Scientist: The target is a general stress protein from Burkholderiales: MNKTVTDSTEARSTLWDLIKDIRFAMFTTRHDNGHLHSRPMTTQNSKLDEDQNLWFFMSRKGDPVADFEAEPNVNVSYADTGADSYVSVSGTAAVVDDLAKKQQLWSKMAEAWFPGGVTDPDLALVRVKITHANYWDVKESKVVQLFKMAKAAITGQPPTDLGEHGEIRMN

The starting antibody Fv, numbered sequentially along each chain, is: VH: QVQLQESGPGLVKPSQTLSLTCTVSAYSITGGDDWNWIRQHPGKGLEWIGYIDFFGITLYNPSLKSRVTISRDTSKNQFSLKLSSVTAADTAVYYCARSAFRGPFDSWGQGTTLTVSS VL: DIQMTQSPSSLSASVGDRVTITCRASQNVDDYVAWYQQKPGKVPKPLIYSASKLQSGVPSRFSGSGSGTDFTLTISSLQPEDVATYFCHQSDKTYDTFGAGTKLELK

Here is the predicted structure of the unmutated complex.
């Protein structure tokens, strides 16, 4: 069992390499009945930038938007069962009203699901600001905490690494 | 191992509609991935026509979009291409192929030659 | 629409030579580039995916590199069975597009 400390660039690159090819993440919100609800969502990022946001397109009228507008804490979970690799991302979700960002993130996936384009009134651009991320690499028996965004934001200090990292052999 | 096989008429007259079917075996077209049509003109490169995904959502090459329909019959595990108003420029070998999300075309049919001739 | 500009269009090389084929995307496609080999009369076969990852069953003399807009396929030591046409392909930001191909021949 090892604990690895990495710089913020390495942690972002590692997280992105783990999730970039996973079509669906389970996006979990707290619903008004007190239960957690999850549904599949596709990550729209082309890379994970220094702002450490995950981006999504979804229906503005859907339950996920209503849920996180009331309770912004969300989880986005990724699984690659072929590689036995799993990622948990915690963060805060918000709708972002930014046409230029919609255009920047627009892809063949977005075109297929939203044929009305970037100006579709039902299209919501959703940002998840990452506060925590962990991954499990079952084949390597590793569990790594990639970073804690909230720690840097609370202290006002720029992150010198994205958090504490550890490797745990899983049996 | 997934297998794909194209079928269709081979010869079509100008202005008619080309109709091709891809039969998929050893993998369900509703089980995942994207189900693509790709063509190769004589002595030239490859052109992606479009796909239908495992939910039934379609995406088409903009240059062909006004003439293309891709559909599926999940009970037969088949997906199909219709290309309307064909001309001699549509003469090509037509392939069906599977792709993963953001991945390569990892399985191809053997191809079927379509000739548009009056 | 993303253009994939592939060069050279044709290439002659001897057995044992190092061969390099390049592909340039008209805009950033991250690493969602694949390379295919098509032998005469055959269907295209994937060699490389994600710009640099070797497809299962492909000989280790094939390698890929690059990210963003500039991509390279390398054959470290050309073999007679490598005579084929090679295509690059992008599968990320826009509709799928292919390079025009590179015909590789033996000297």

Every structure and binding effect here is a computational prediction, not a measurement.

The first design combines VH D33E, VH F101S and VL Y32E. VH Phe101 rests against target Asp21, Ile22, Arg23 and Thr42, while VH Asp33 grazes target Arg23 and VL Tyr32 grazes target Trp16. What happens?

Colleague: Predicted affinity decreases sharply, and no reliable pose emerges. Losing the phenylalanine's broad packing is a plausible cause, but the three swaps cannot be separated. The starting design remains the baseline.

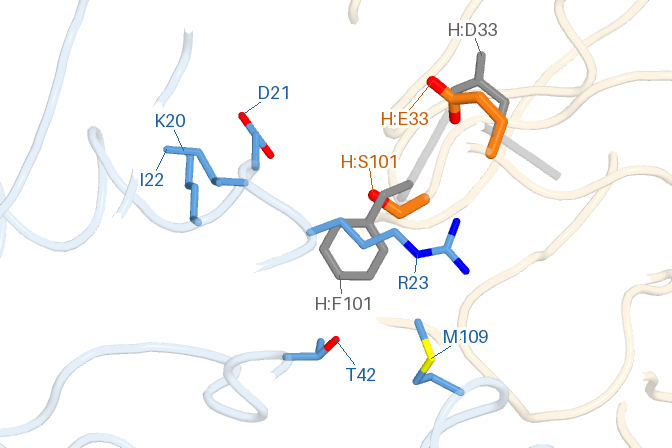
VH F101S and D33E near target Asp21, Ile22, Arg23 and Thr42, with old side chains gray, new ones orange and target residues blue. Here and below, any dashes link polar atoms that lie close in one sampled model; the text goes by what most predictions agree on, which may be fewer bonds.

Scientist: What about VL D92H, K93G and Y95Q? VL Lys93 makes a backbone hydrogen bond with target Lys108. VL Asp92 and Tyr95 brush that lysine, and Asp92 also brushes target Ser107.

Colleague: The predicted effect is positive, so all three enter the baseline. VL His92 has no steady partner, and Gly93 and Gln95 touch the target only lightly, so the contacts don't explain the gain.

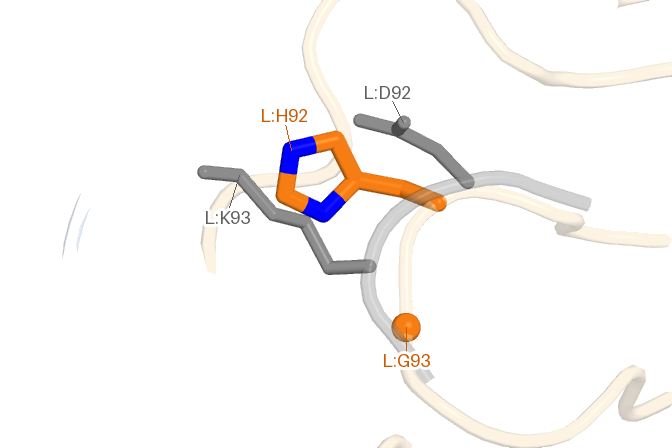
VL K93G and D92H, with the old binder overlaid on the new pose.

Scientist: Next is VH T58F, where threonine skims target Ala112.

Colleague: Predicted affinity is about unchanged, and threonine stays. The ring also only skims Ala112, although VH Trp48 and Tyr51 now meet target Lys108.

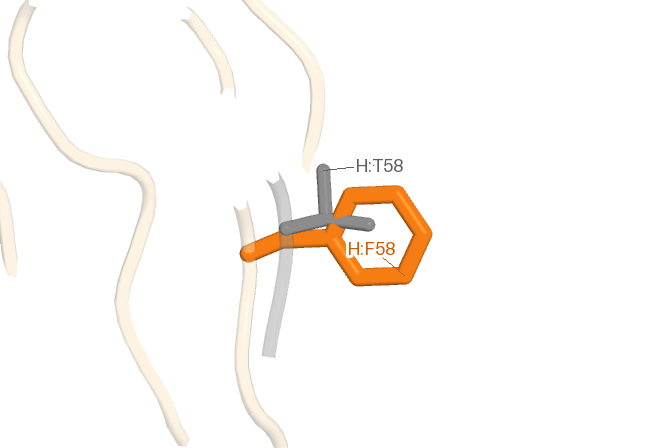
The VH T58F swap.

Scientist: And VH D33P, at the aspartate grazing target Arg23?

Colleague: The calculation is indifferent, so the baseline holds. Proline keeps that faint contact, and VH Tyr51 meets target Lys108. The charge at VH 33 seems dispensable.

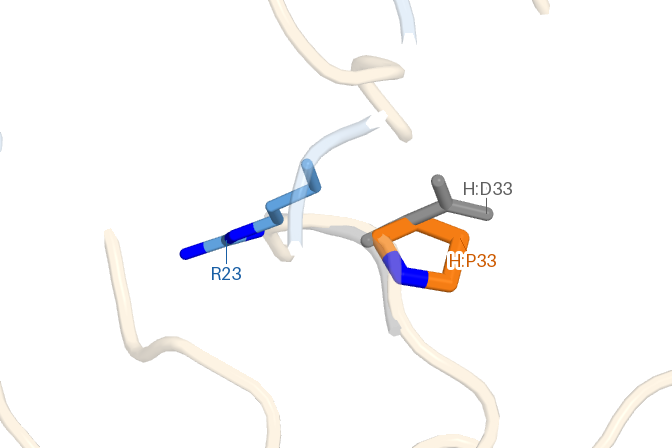
VH D33P beside target Arg23.

Scientist: VL D30Y replaces an aspartate that just reaches target Ser46. How does it fare?

Colleague: It is predicted to stabilize the complex and joins the baseline. Tyrosine lies against target Gln104, probably offering a packing surface that the short aspartate lacks. VH Leu59 loses contact with target Ala112.

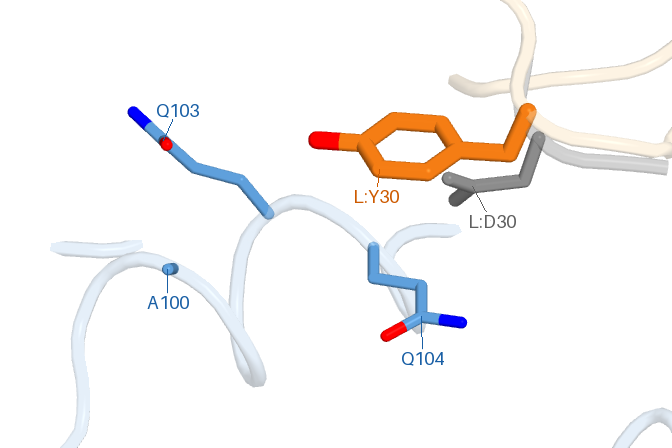
VL D30Y near target Ala100, Gln103 and Gln104, with the old binder overlaid on the new pose.

Scientist: VH Phe101 now sits among target Arg23, Thr42, Gln44, Ser107 and Met109. What does F101I do?

Colleague: The predicted effect is negative, so phenylalanine stays. Isoleucine reaches only Arg23 and Thr42, suggesting that this site needs the ring's size as well as its hydrophobicity.

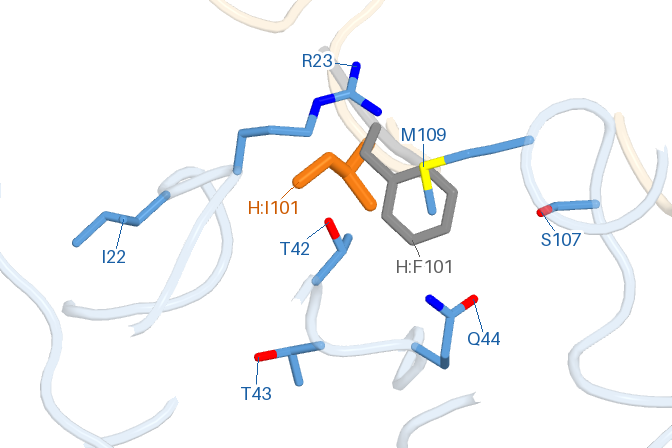
VH F101I among target Arg23, Thr42, Gln44, Ser107 and Met109.

Scientist: Consider VL Y32F with H92W. VL Tyr32 contacts target Ser46 and hydrogen-bonds to the target's Gln104 backbone, while VL His92 now bonds to its Gln103 backbone.

Colleague: The pair is disfavored by the calculation and dropped. Phenylalanine only grazes Ser46, while tryptophan leans on target Ser46 and Leu105. Both hydrogen bonds disappear, and the added packing apparently cannot compensate.

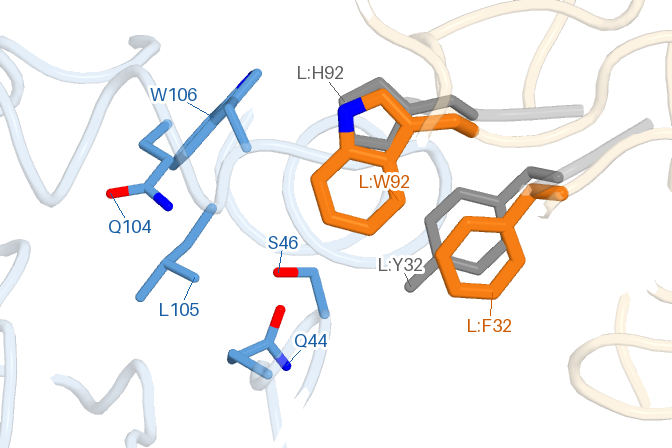
VL H92W and Y32F near target Ser46, Gln104 and Leu105, with the old binder overlaid on the new pose.

Scientist: What about VH L59A, shortening a leucine that rests on target Lys108?

Colleague: Predicted affinity increases, making this the baseline. Alanine still touches Lys108, and VL Thr94 joins it. VL Asp31 gains a salt bridge to target Lys47, and VL His92 a bond to the target's Gln104 backbone. The smaller side chain may let VL settle closer.

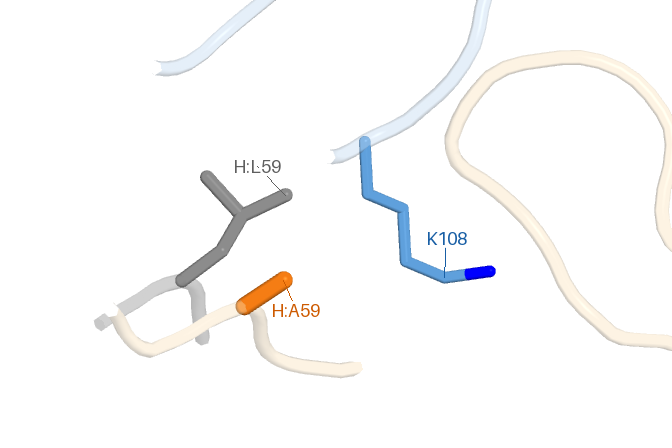
VH L59A beside target Lys108.

Scientist: Now take VH Y51K, VH A59L and VL D96S. VH Tyr51 and Ala59 flank target Lys108, which forms a salt bridge with VL Asp96.

Colleague: They are predicted to destabilize the complex severely, and none is kept. No dependable pose remains. Removing the lysine's acidic partner while adding a nearby positive charge could be responsible, though no swap is isolated.

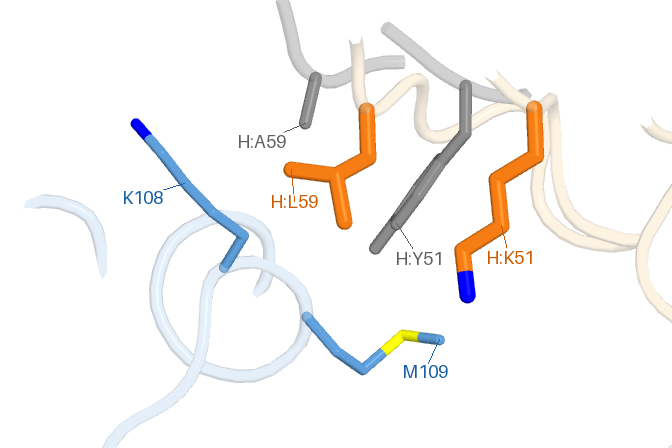
VH A59L and Y51K near target Lys108 and Met109.

Scientist: VH Ile57 packs against target Ala112. Does I57L matter?

Colleague: The predicted effect is neutral, and isoleucine stays. Leucine brushes target Ala112 and Trp113, and VH Phe101 loses target Met109. Either branching pattern seems tolerable.

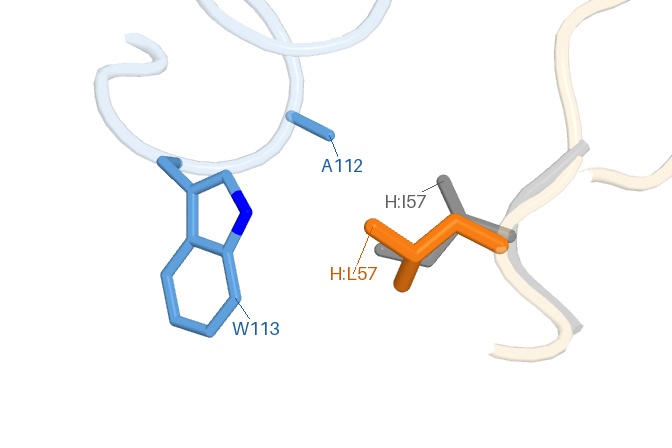
VH I57L beside target Ala112 and Trp113.

Scientist: And VH D34E, lengthening the acid that forms a salt bridge with target Arg23?

Colleague: Predicted affinity hardly moves, so the baseline stands. Glutamate only grazes Arg23, VH Phe54 replaces Phe101 against target Met109, and VL His92 loses its bond to target Gln104. Why these losses cost so little is unclear.

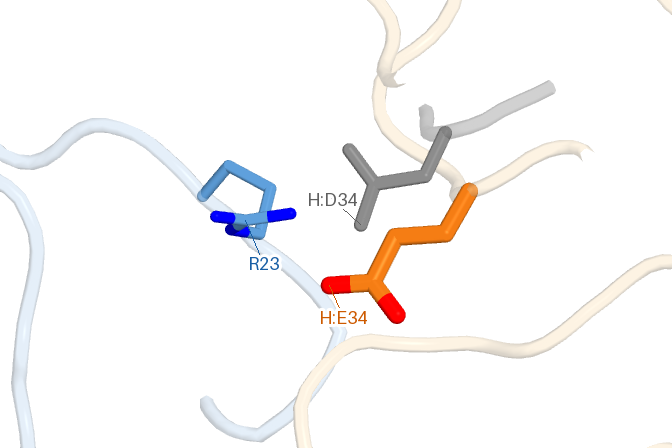
VH D34E beside target Arg23.

Scientist: VL Y30D restores aspartate where tyrosine lies against target Gln104. What follows?

Colleague: The calculation strongly disfavors it, so tyrosine remains. Aspartate hydrogen-bonds to target Ser46, but the pose shifts: VH Phe101 trades target Gln44 and Ser107 for Asp21 and Ile22, partners from the starting design. The tyrosine probably helps hold the binder's orientation.

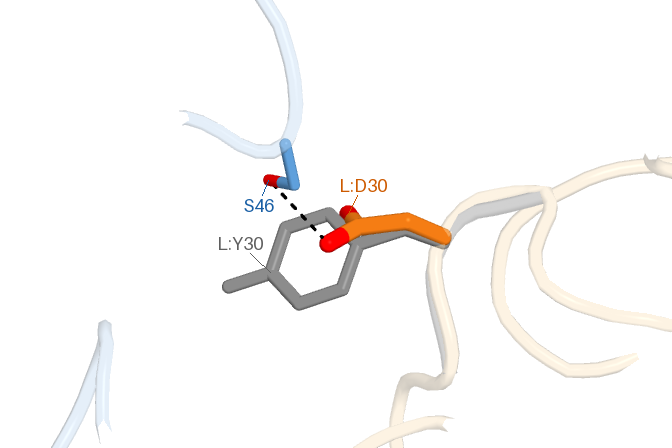
VL Y30D near target Ser46, with the old binder overlaid on the new pose.

Scientist: What about VL D96T alone, at the aspartate paired with target Lys108?

Colleague: Predicted affinity decreases steeply, and aspartate is retained. The binder cannot be placed with confidence. Neutral threonine cannot form a salt bridge, which suggests that this charge pair anchors the interface.

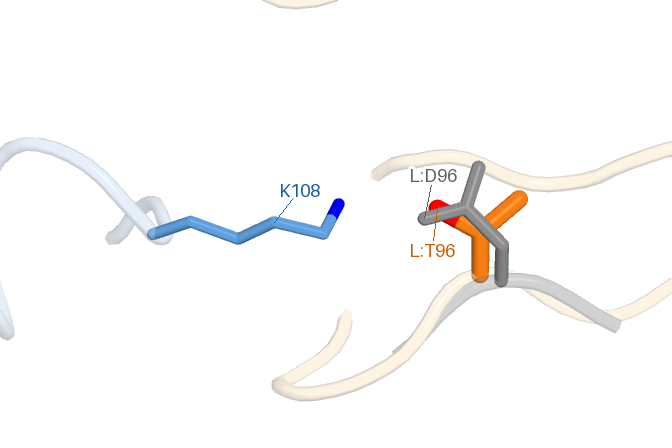
VL D96T near target Lys108, with the variant overlaid on the earlier pose.

Scientist: VL His92 bonds to the backbone of target Gln103 and Gln104. How does H92Y compare?

Colleague: The predicted effect is strongly negative, so histidine stays. Tyrosine keeps only the Gln104 bond, and the pose shifts, again bringing VH Phe101 onto target Asp21 and Ile22. The longer side chain may not fit the same backbone geometry.

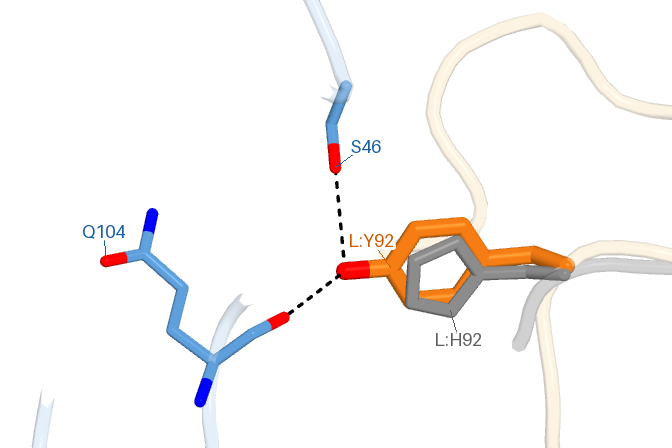
VL H92Y near target Ser46 and Gln104, with the old binder overlaid on the new pose.

Scientist: Another design combines VH F101L, VL Y32F and VL T94L. VH Phe101 spans target Arg23, Thr42, Gln44, Ser107 and Met109. VL Tyr32 engages target Ser46 and Gln104, and VL Thr94 touches target Lys108 and Glu111.

Colleague: It is predicted to destabilize the complex greatly and is discarded. VH Leu101 keeps only Arg23 and Thr42, VL Phe32 only Ser46, and VL Leu94 only Glu111. VL Gly93 also loses backbone bonds to target Trp106 and Lys108. These losses probably add up.

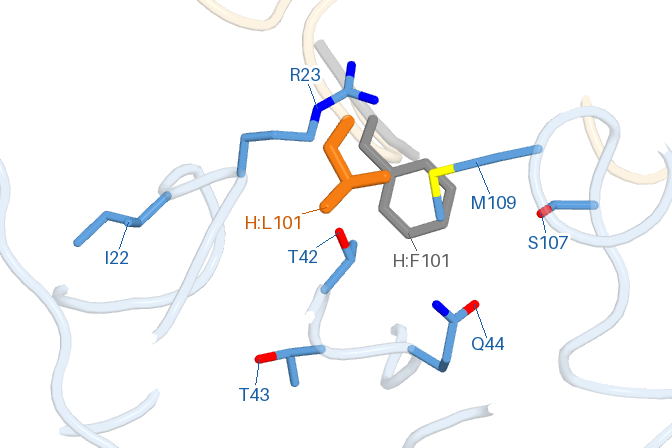
VH F101L among target Arg23, Thr42, Gln44, Ser107 and Met109.

Scientist: What about VH D34E with F54P? VH Asp34 pairs with target Arg23, and VH Phe54 rests on target Arg23 and Phe24.

Colleague: This design is favored by the calculation and becomes the baseline. Glutamate holds the salt bridge, and proline touches both of the ring's partners. Since D34E alone is neutral, proline probably contributes, perhaps by shaping the loop or making room for glutamate.

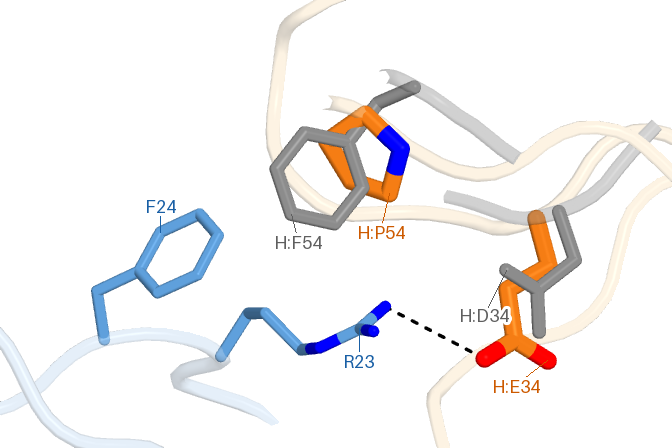
VH F54P and D34E beside target Arg23 and Phe24.

Scientist: Which design is best overall?

Colleague: The one carrying VH D34E, F54P and L59A with VL D30Y, D92H, K93G and Y95Q. Its interface is confidently modelled, and its predicted binding is far better than at the start: VH: QVQLQESGPGLVKPSQTLSLTCTVSAYSITGGDEWNWIRQHPGKGLEWIGYIDPFGITAYNPSLKSRVTISRDTSKNQFSLKLSSVTAADTAVYYCARSAFRGPFDSWGQGTTLTVSS VL: DIQMTQSPSSLSASVGDRVTITCRASQNVYDYVAWYQQKPGKVPKPLIYSASKLQSGVPSRFSGSGSGTDFTLTISSLQPEDVATYFCHQSHGTQDTFGAGTKLELK

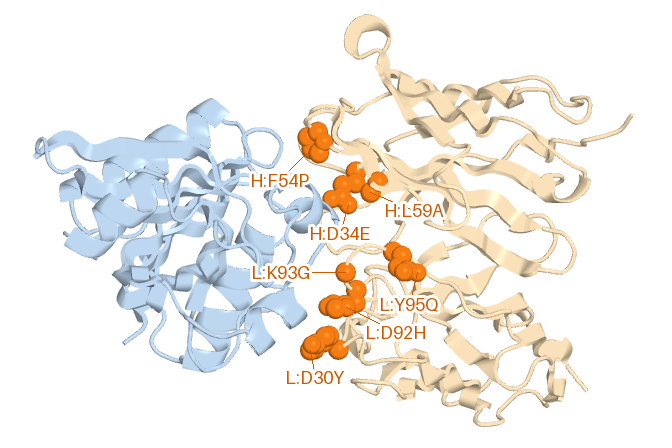
The final complex, with the target pale blue, the binder pale orange and changed side chains as orange spheres.

Scientist: So what does this target want from a binder?

Colleague: The predictions favor an acid at VL 96 facing target Lys108, surrounded by VH Trp48, Tyr51, a small Ala59 and VL Thr94. At target Arg23 they favor VH Glu34 together with Pro54, plus the broad ring of VH Phe101. VH Phe55 and Ile57 add hydrophobic contact with target Phe24, Ala112 and Trp113.

Along target Gln103 to Lys108, they favor VL Tyr30 for packing, with VL Tyr32, His92 and Gly93 hydrogen-bonding to the backbone. They argue against removing the charge at VL 96, putting aspartate at VL 30, enlarging VL His92, or replacing VH Phe101 with a smaller side chain.